# A nanobody against a Eubacteriales cupin

Target, a cupin from Eubacteriales: MVLKKENMSTVVRSRLKGGRGDISFLNFADCTGFRNCRLLSEMTLPVGASIGEHTHENESEYYIISEGTGLAVDNGVERIVEKGDLVVTNHGESHKLVNTGDVPLKAIAIIVTYQQ

Starting nanobody (both chains numbered sequentially): QVQLVESGGGLVQAGDSLRLSCAASGRLTNNAIIAWFRQAPGKEREFVAAILWSGDSRYYADSVRGRFTISKDNAKNTVNLRMNSLKSEDTAIYYCAADLGGFPYDDDNEDVKDYWGQGTQVTVSS

In silico complex, binder last:
Amino acid sequence: MVLKKENMSTVVRSRLKGGRGDISFLNFADCTGFRNCRLLSEMTLPVGASIGEHTHENESEYYIISEGTGLAVDNGVERIVEKGDLVVTNHGESHKLVNTGDVPLKAIAIIVTYQQ
Amino acid sequence: QVQLVESGGGLVQAGDSLRLSCAASGRLTNNAIIAWFRQAPGKEREFVAAILWSGDSRYYADSVRGRFTISKDNAKNTVNLRMNSLKSEDTAIYYCAADLGGFPYDDDNEDVKDYWGQGTQVTVSS
């Protein structure tokens, strides 16, 4: 199956999870028919924007940093992230992502659910 | 097309447990997110917990994590909120809401919830 870029949607949300700024999502798929995947998107965080700290239950979220530099808070531990880095957040864990750089921070976000 | 009806509210003492139920009439989509919100007197409505209708993904506000458990029964078309170790600060009207579009980062976003129940009062006395 090939999903064409012209059929992909964009969603913009403000102050996600109590964060700052407007974050855009390019949704590679709506995931409705996917097994155990409920998000497959590229996020773009403008300079100074953030996704606030939040906890995942019965799912994992992966951020693959594709552009820019930022700060990930991984279970309360601050880590600098840059292009090529992977952030993994499993059940019962929390994370936060901040664009601390001077260009847009982009990450591919994937949510894998443990049950269907 | 969906109607939500909350039940299980009441007067309890601090430290007690209470179970709220949200019964949906009508069809919930697989991507639906069902959430509980609450509003204390003189405060803005705030997020409590959410659950994905298809699967078992859950979200909790920090103020209730570890004390409250959201669950569902797909066969009965219900979502439940078990509230343990209740505090006077948990006193509020509790609302059930549904977002049939189900964008994952909107679990706690009240602005995209299309359907709301009438609310059920929970009062926690010391």

Nothing here is measured: all structures and binding effects are computational predictions.

## CDR3 and CDR2 around target Arg38 and Asn58

The predicted affinity of the Asp107Tyr candidate, set against the starting template, comes out behind. In CDR3, a salt bridge to target Arg38 gives way to packing against it. The binder shifts, and CDR2 loses hydrogen bonds to target Glu57, Asn58 and Glu59, which may account for the cost.

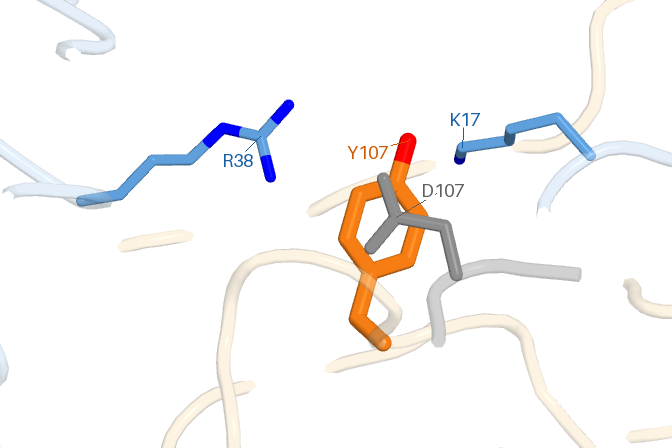
Asp107Tyr near target Lys17 and Arg38, with the old side chain gray, the new one orange and target residues blue. Each close-up shows one of several predicted models, with close polar atoms joined by dashes; the description keeps to bonds found in a majority of the models.

Consider Asp56Gly in CDR2. Predicted affinity rises, and this candidate becomes the template. The backbone hydrogen bond to target Asn58 survives, so it needs no side chain, and binder Ser57 now packs against target Glu59. Glycine's flexibility may let the loop settle closer.

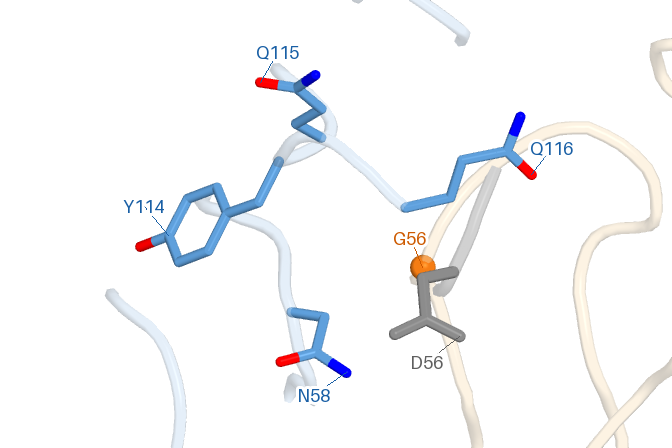
Asp56Gly with target Asn58, Tyr114, Gln115 and Gln116.

For Asp107Tyr on this new template, the computed call is much weaker binding. Packing again replaces the salt bridge to target Arg38, and the binder moves. Binder Pro104 gains a backbone hydrogen bond to Arg38, but Gly56 and Ser57 lose their hold on target Asn58 and Glu59.

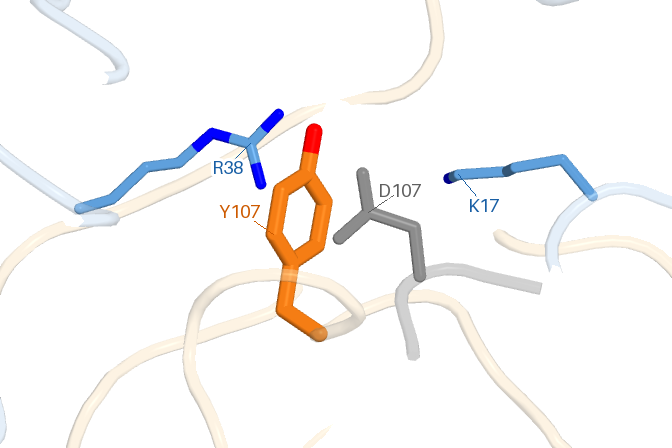
Asp107Tyr with target Lys17 and Arg38.

Note on Leu52Ile + Ser54Glu + Asp106Tyr: predicted binding drops sharply. No reliable binding arrangement emerges. In the template, Leu52 rests against target Arg38, Ser54 has no consistent partner, and Asp106 forms a salt bridge with target Arg13. Removing that charge pair is a plausible cause, though the substitutions cannot be separated.

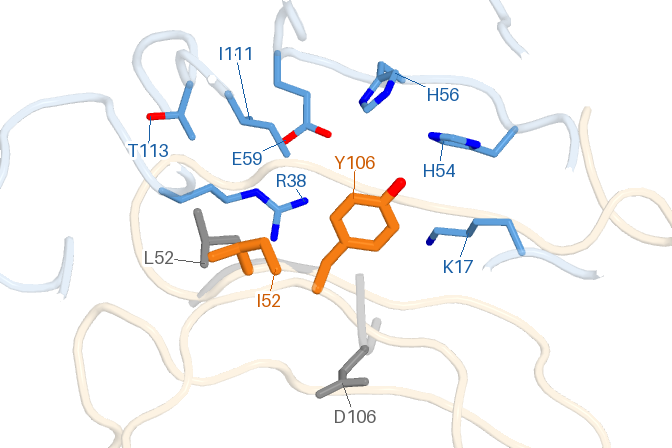
Asp106Tyr and Leu52Ile laid onto the template's pose, with target residues including Lys17, Arg38 and Thr113.

Ser57Leu gives a large predicted loss of affinity. The CDR2 serine hydrogen-bonds to target Glu59, which leucine cannot do, and the new side chain lies against target Arg38 instead. Neighboring Gly56 and Arg58 also lose their backbone bonds to the target, suggesting that a small polar residue helps seat this loop.

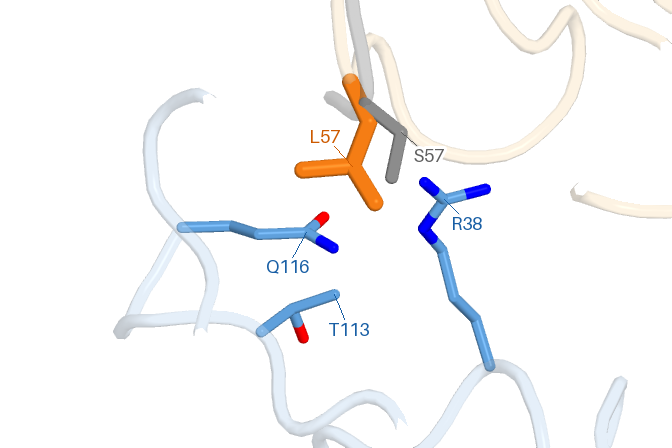
Ser57Leu, with the template laid onto the new pose, near target Arg38, Thr113 and Gln116.

## The three loops and the target's strands

The modelled affinity of Ile33Asn + Leu52Tyr + Asp107Tyr comes out ahead of the template's, and all three substitutions carry forward. In CDR1, Asn33 hydrogen-bonds to target Arg38, which isoleucine only grazed. Tyr52 keeps the packing on Arg38 and extends to target Thr113, while binder Tyr59 gains hydrogen bonds to target Arg38 and Glu59.

Tyr107 gives up the salt bridge and this time packs against target Lys17. The other substitutions may accommodate it by engaging Arg38 themselves, but none can be credited individually.

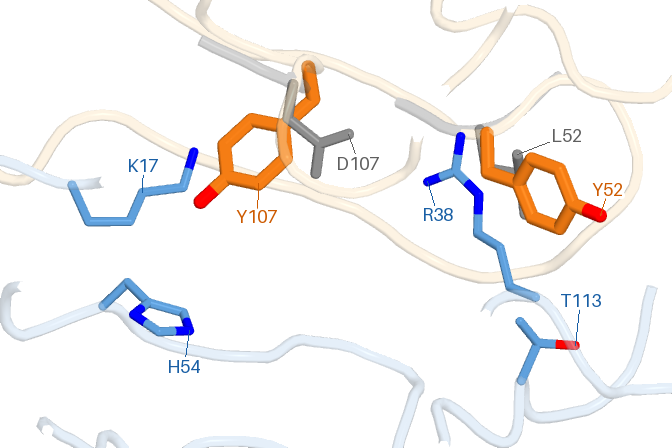
Leu52Tyr and Asp107Tyr with target Lys17, Arg38, His54 and Thr113.

Consider Ala32Met + Tyr52Val + Phe103Leu. Expected affinity falls far below the template's. Met32 finds no lasting partner, Val52 scarcely reaches target Arg38, and binder Asn33 loses its bond to that arginine. Leu103 retains phenylalanine's contacts with target Val11 and Phe25 and adds Arg13. Lost packing at position 52 is one possible cause.

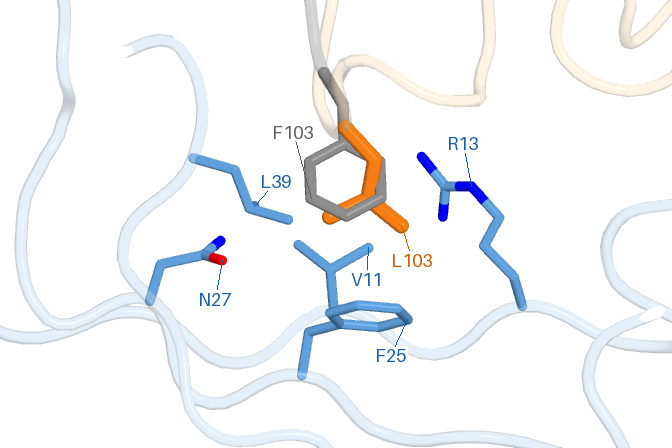
Phe103Leu with target Val11, Arg13, Phe25, Asn27 and Leu39.

For Gly55Pro + Ser57Asn + Arg58Asn, all in CDR2, the computed call is greatly weakened binding. Pro55, like the glycine, only brushes the target's C-terminal end. Asn57 lacks serine's hydrogen bond to target Glu59, and Asn58 lacks arginine's backbone pairing with target Glu57. Proline may also constrain the loop's shape.

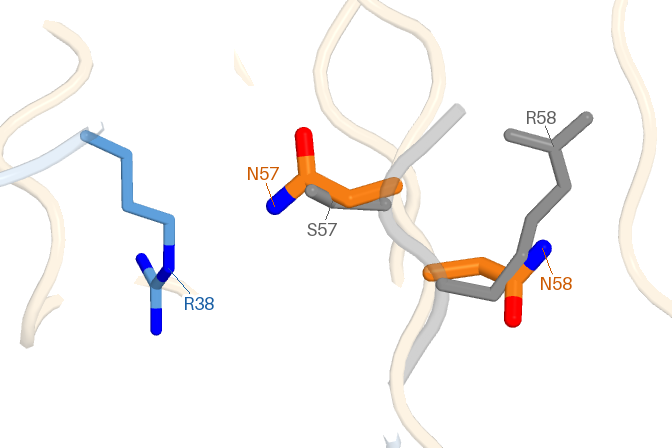
Ser57Asn and Arg58Asn near target Arg38, with the template laid onto the new pose.

## The base of CDR3

Note on Lys113Tyr: predicted binding goes up, making this the template. Neither side chain makes steady contact with the target. Elsewhere, binder Gly56 and Ser57 gain backbone hydrogen bonds to target Thr113, and binder Asn31 trades its hydrogen bond to target Thr32 for packing. The effect appears indirect, and the contacts do not reveal how it arises.

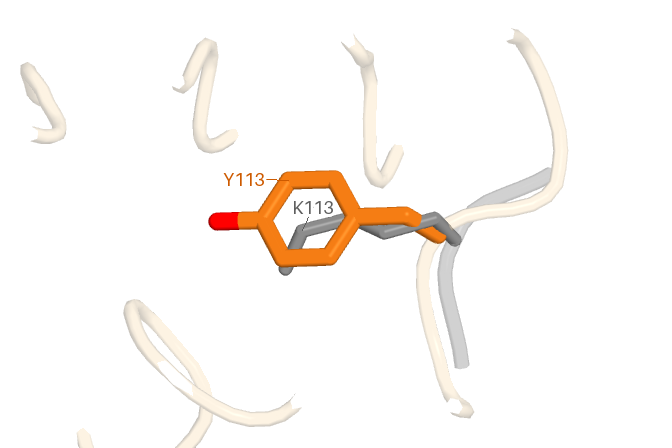
Lys113Tyr, with no target residue near enough to be drawn.

## CDR2 beside target Glu57 and Glu59

Ser57Gly + Arg58Ala + Gly102Ser gives a predicted loss of affinity. Gly57 lacks serine's hydrogen bonds to target Glu59 and Thr113, and in CDR3, Ser102 loses glycine's backbone bond to target Arg38. Ala58 preserves the backbone pairing with target Glu57, so suspicion falls more on the other substitutions.

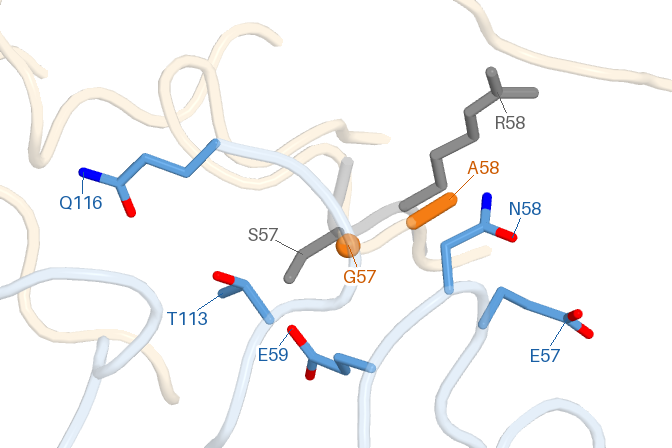
Ser57Gly and Arg58Ala with target Glu57, Asn58, Glu59, Thr113 and Gln116.

Set against the template, Tyr59Glu comes out behind in modelled affinity. The tyrosine hydrogen-bonds to both target Arg38 and target Glu59. Glutamate makes a salt bridge with the arginine but brings its negative charge close to the target's glutamate, and binder Gly102 loses its bond to Arg38. A neutral hydroxyl seems better suited to neighbors of opposite charge.

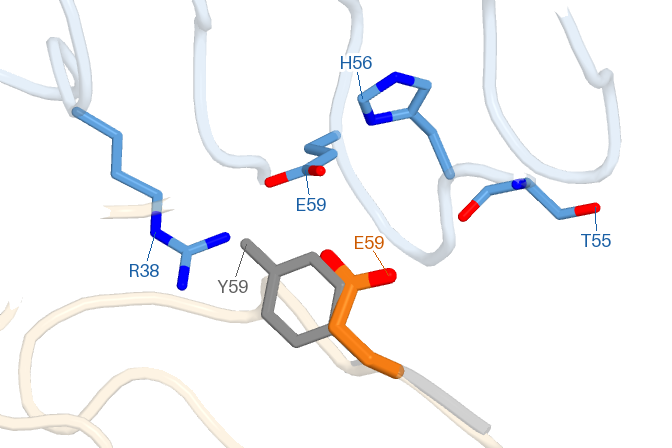
Tyr59Glu with target Arg38, Thr55, His56 and Glu59.

## CDR3 contacts and their CDR2 neighbors

Consider Tyr107Glu. Predicted affinity is greatly lowered. Packing on target Lys17 is replaced by salt bridges to target Lys17 and Arg38, which look attractive, but binder Gly56 loses its backbone bonds to target Asn58, Thr113 and Tyr114. The new charge pairs apparently do not make up for unseating CDR2.

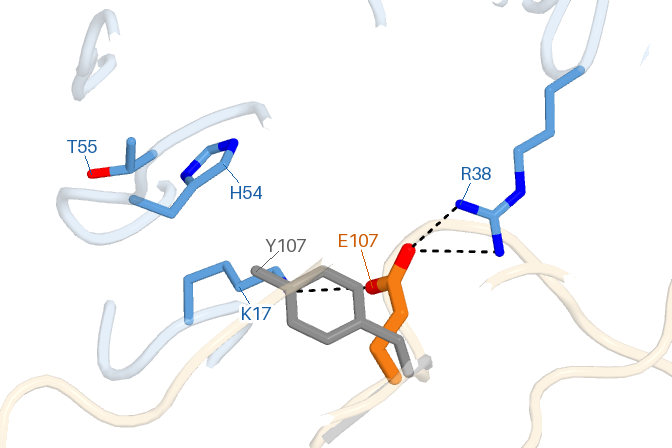
Tyr107Glu with target Lys17, Arg38, His54 and Thr55.

For Tyr52Leu + Gly56Asp + Phe103Asn, the computed call is far weaker binding. The candidate has no dependable placement on the target. It undoes two earlier substitutions and puts a polar amide where phenylalanine packs against target Val11, Phe25 and Leu39. Any of these could contribute.

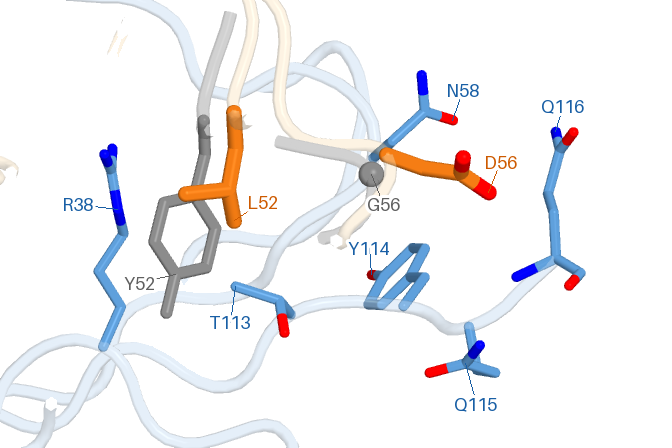
Gly56Asp and Tyr52Leu with target residues including Arg38, Asn58, Thr113 and Tyr114.

Note on Asp106Thr: expected binding goes down steeply. Threonine still touches target Arg13 but cannot form the salt bridge, and binder Gly56 again loses its backbone bonds to the target. This single substitution suggests that the negative charge matters here, perhaps by holding the whole binder in register.

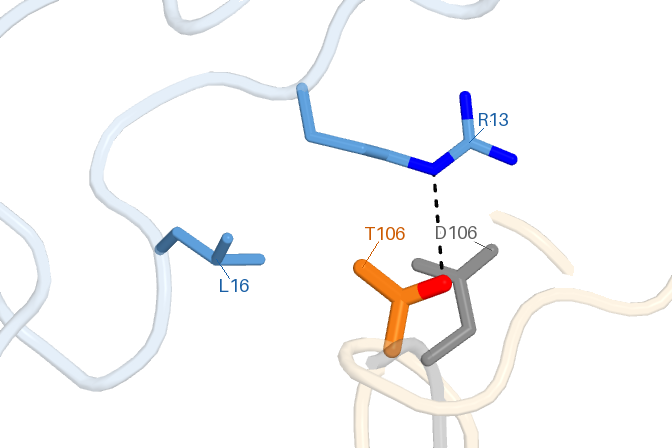
Asp106Thr with target Arg13 and Leu16.

Asn33Ala + Tyr52Arg + Arg58Thr gives a large predicted loss of affinity. No convincing complex is found. Alanine removes the group that hydrogen-bonds to target Arg38, and Arg52 would put a positive charge where tyrosine lies against that same arginine. Position 58 binds target Glu57 through its backbone, so threonine's role is less clear.

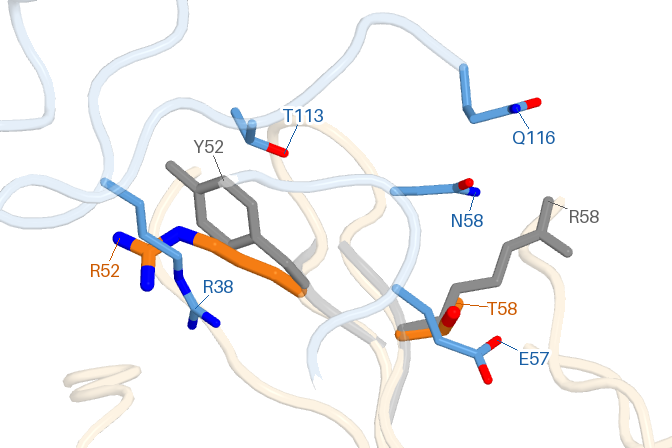
Tyr52Arg and Arg58Thr laid onto the template's pose, with target residues including Arg38, Glu57 and Thr113.

The predicted affinity of Phe103Tyr comes out far behind the template's. Although only a hydroxyl is added, the binder has no well-defined position on the target. Phenylalanine sits against target Val11, Phe25 and Leu39, a nonpolar patch that may offer a hydroxyl neither room nor a partner.

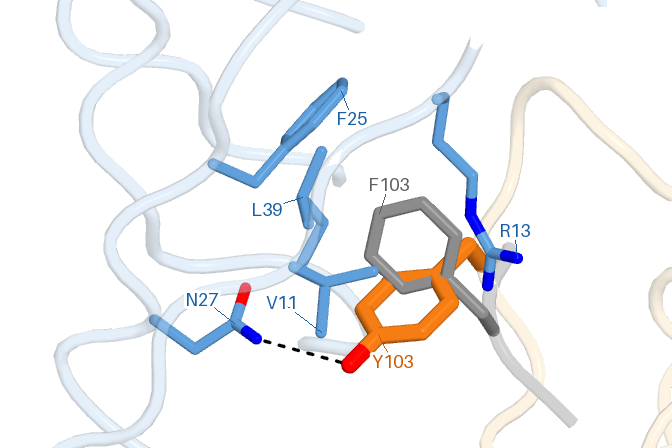
Phe103Tyr with target Val11, Arg13, Phe25, Asn27 and Leu39.

## The whole interface

The best design carries Ile33Asn + Leu52Tyr + Asp56Gly + Asp107Tyr + Lys113Tyr. It is predicted to bind far better than the starting nanobody, with a confidently modelled interface.

Final sequence: QVQLVESGGGLVQAGDSLRLSCAASGRLTNNANIAWFRQAPGKEREFVAAIYWSGGSRYYADSVRGRFTISKDNAKNTVNLRMNSLKSEDTAIYYCAADLGGFPYDYDNEDVYDYWGQGTQVTVSS

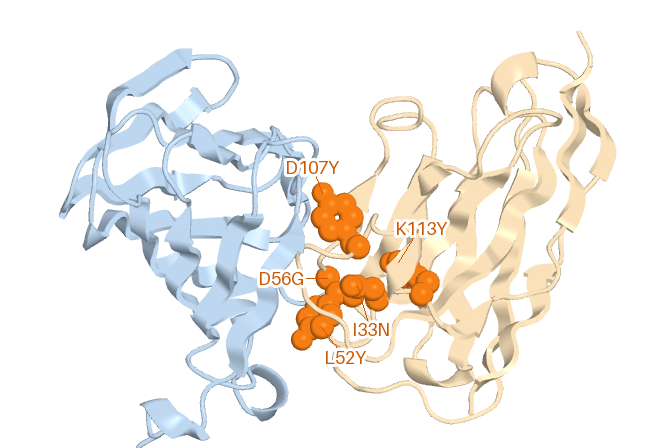
The final complex, with the target pale blue, the binder pale orange and side chains that differ from the start as orange spheres.

In CDR3, the predictions favor phenylalanine at 103 on the target's nonpolar patch and aspartate at 106 opposite target Arg13. Binder Pro104, Tyr105 and Asp108 also carry the interface, though they are never varied. Pro104 packs on target Arg38 and Leu39, Tyr105 packs broadly and hydrogen-bonds to target Glu61 and Tyr63, and Asp108 pairs with target Lys17. Tyrosine at 113 is favored without steady target contact.

In CDR2, they favor glycine at 56, a small hydroxyl side chain at 57 and tyrosine at 59, with the backbone bonded to target Glu57, Asn58, Thr113 and Tyr114. Around target Arg38, they favor neutral hydrogen bonding and aromatic packing from binder Asn33 and Tyr52. These arrive together with Tyr107, which is disfavored when introduced alone.

The predictions argue against bulk at binder position 57, an added hydroxyl at 103, loss of charge at 106, and glutamate at 59 or 107. On this target, a new salt bridge appears to be a poor trade when it brings like charges together or costs CDR2 its backbone bonds.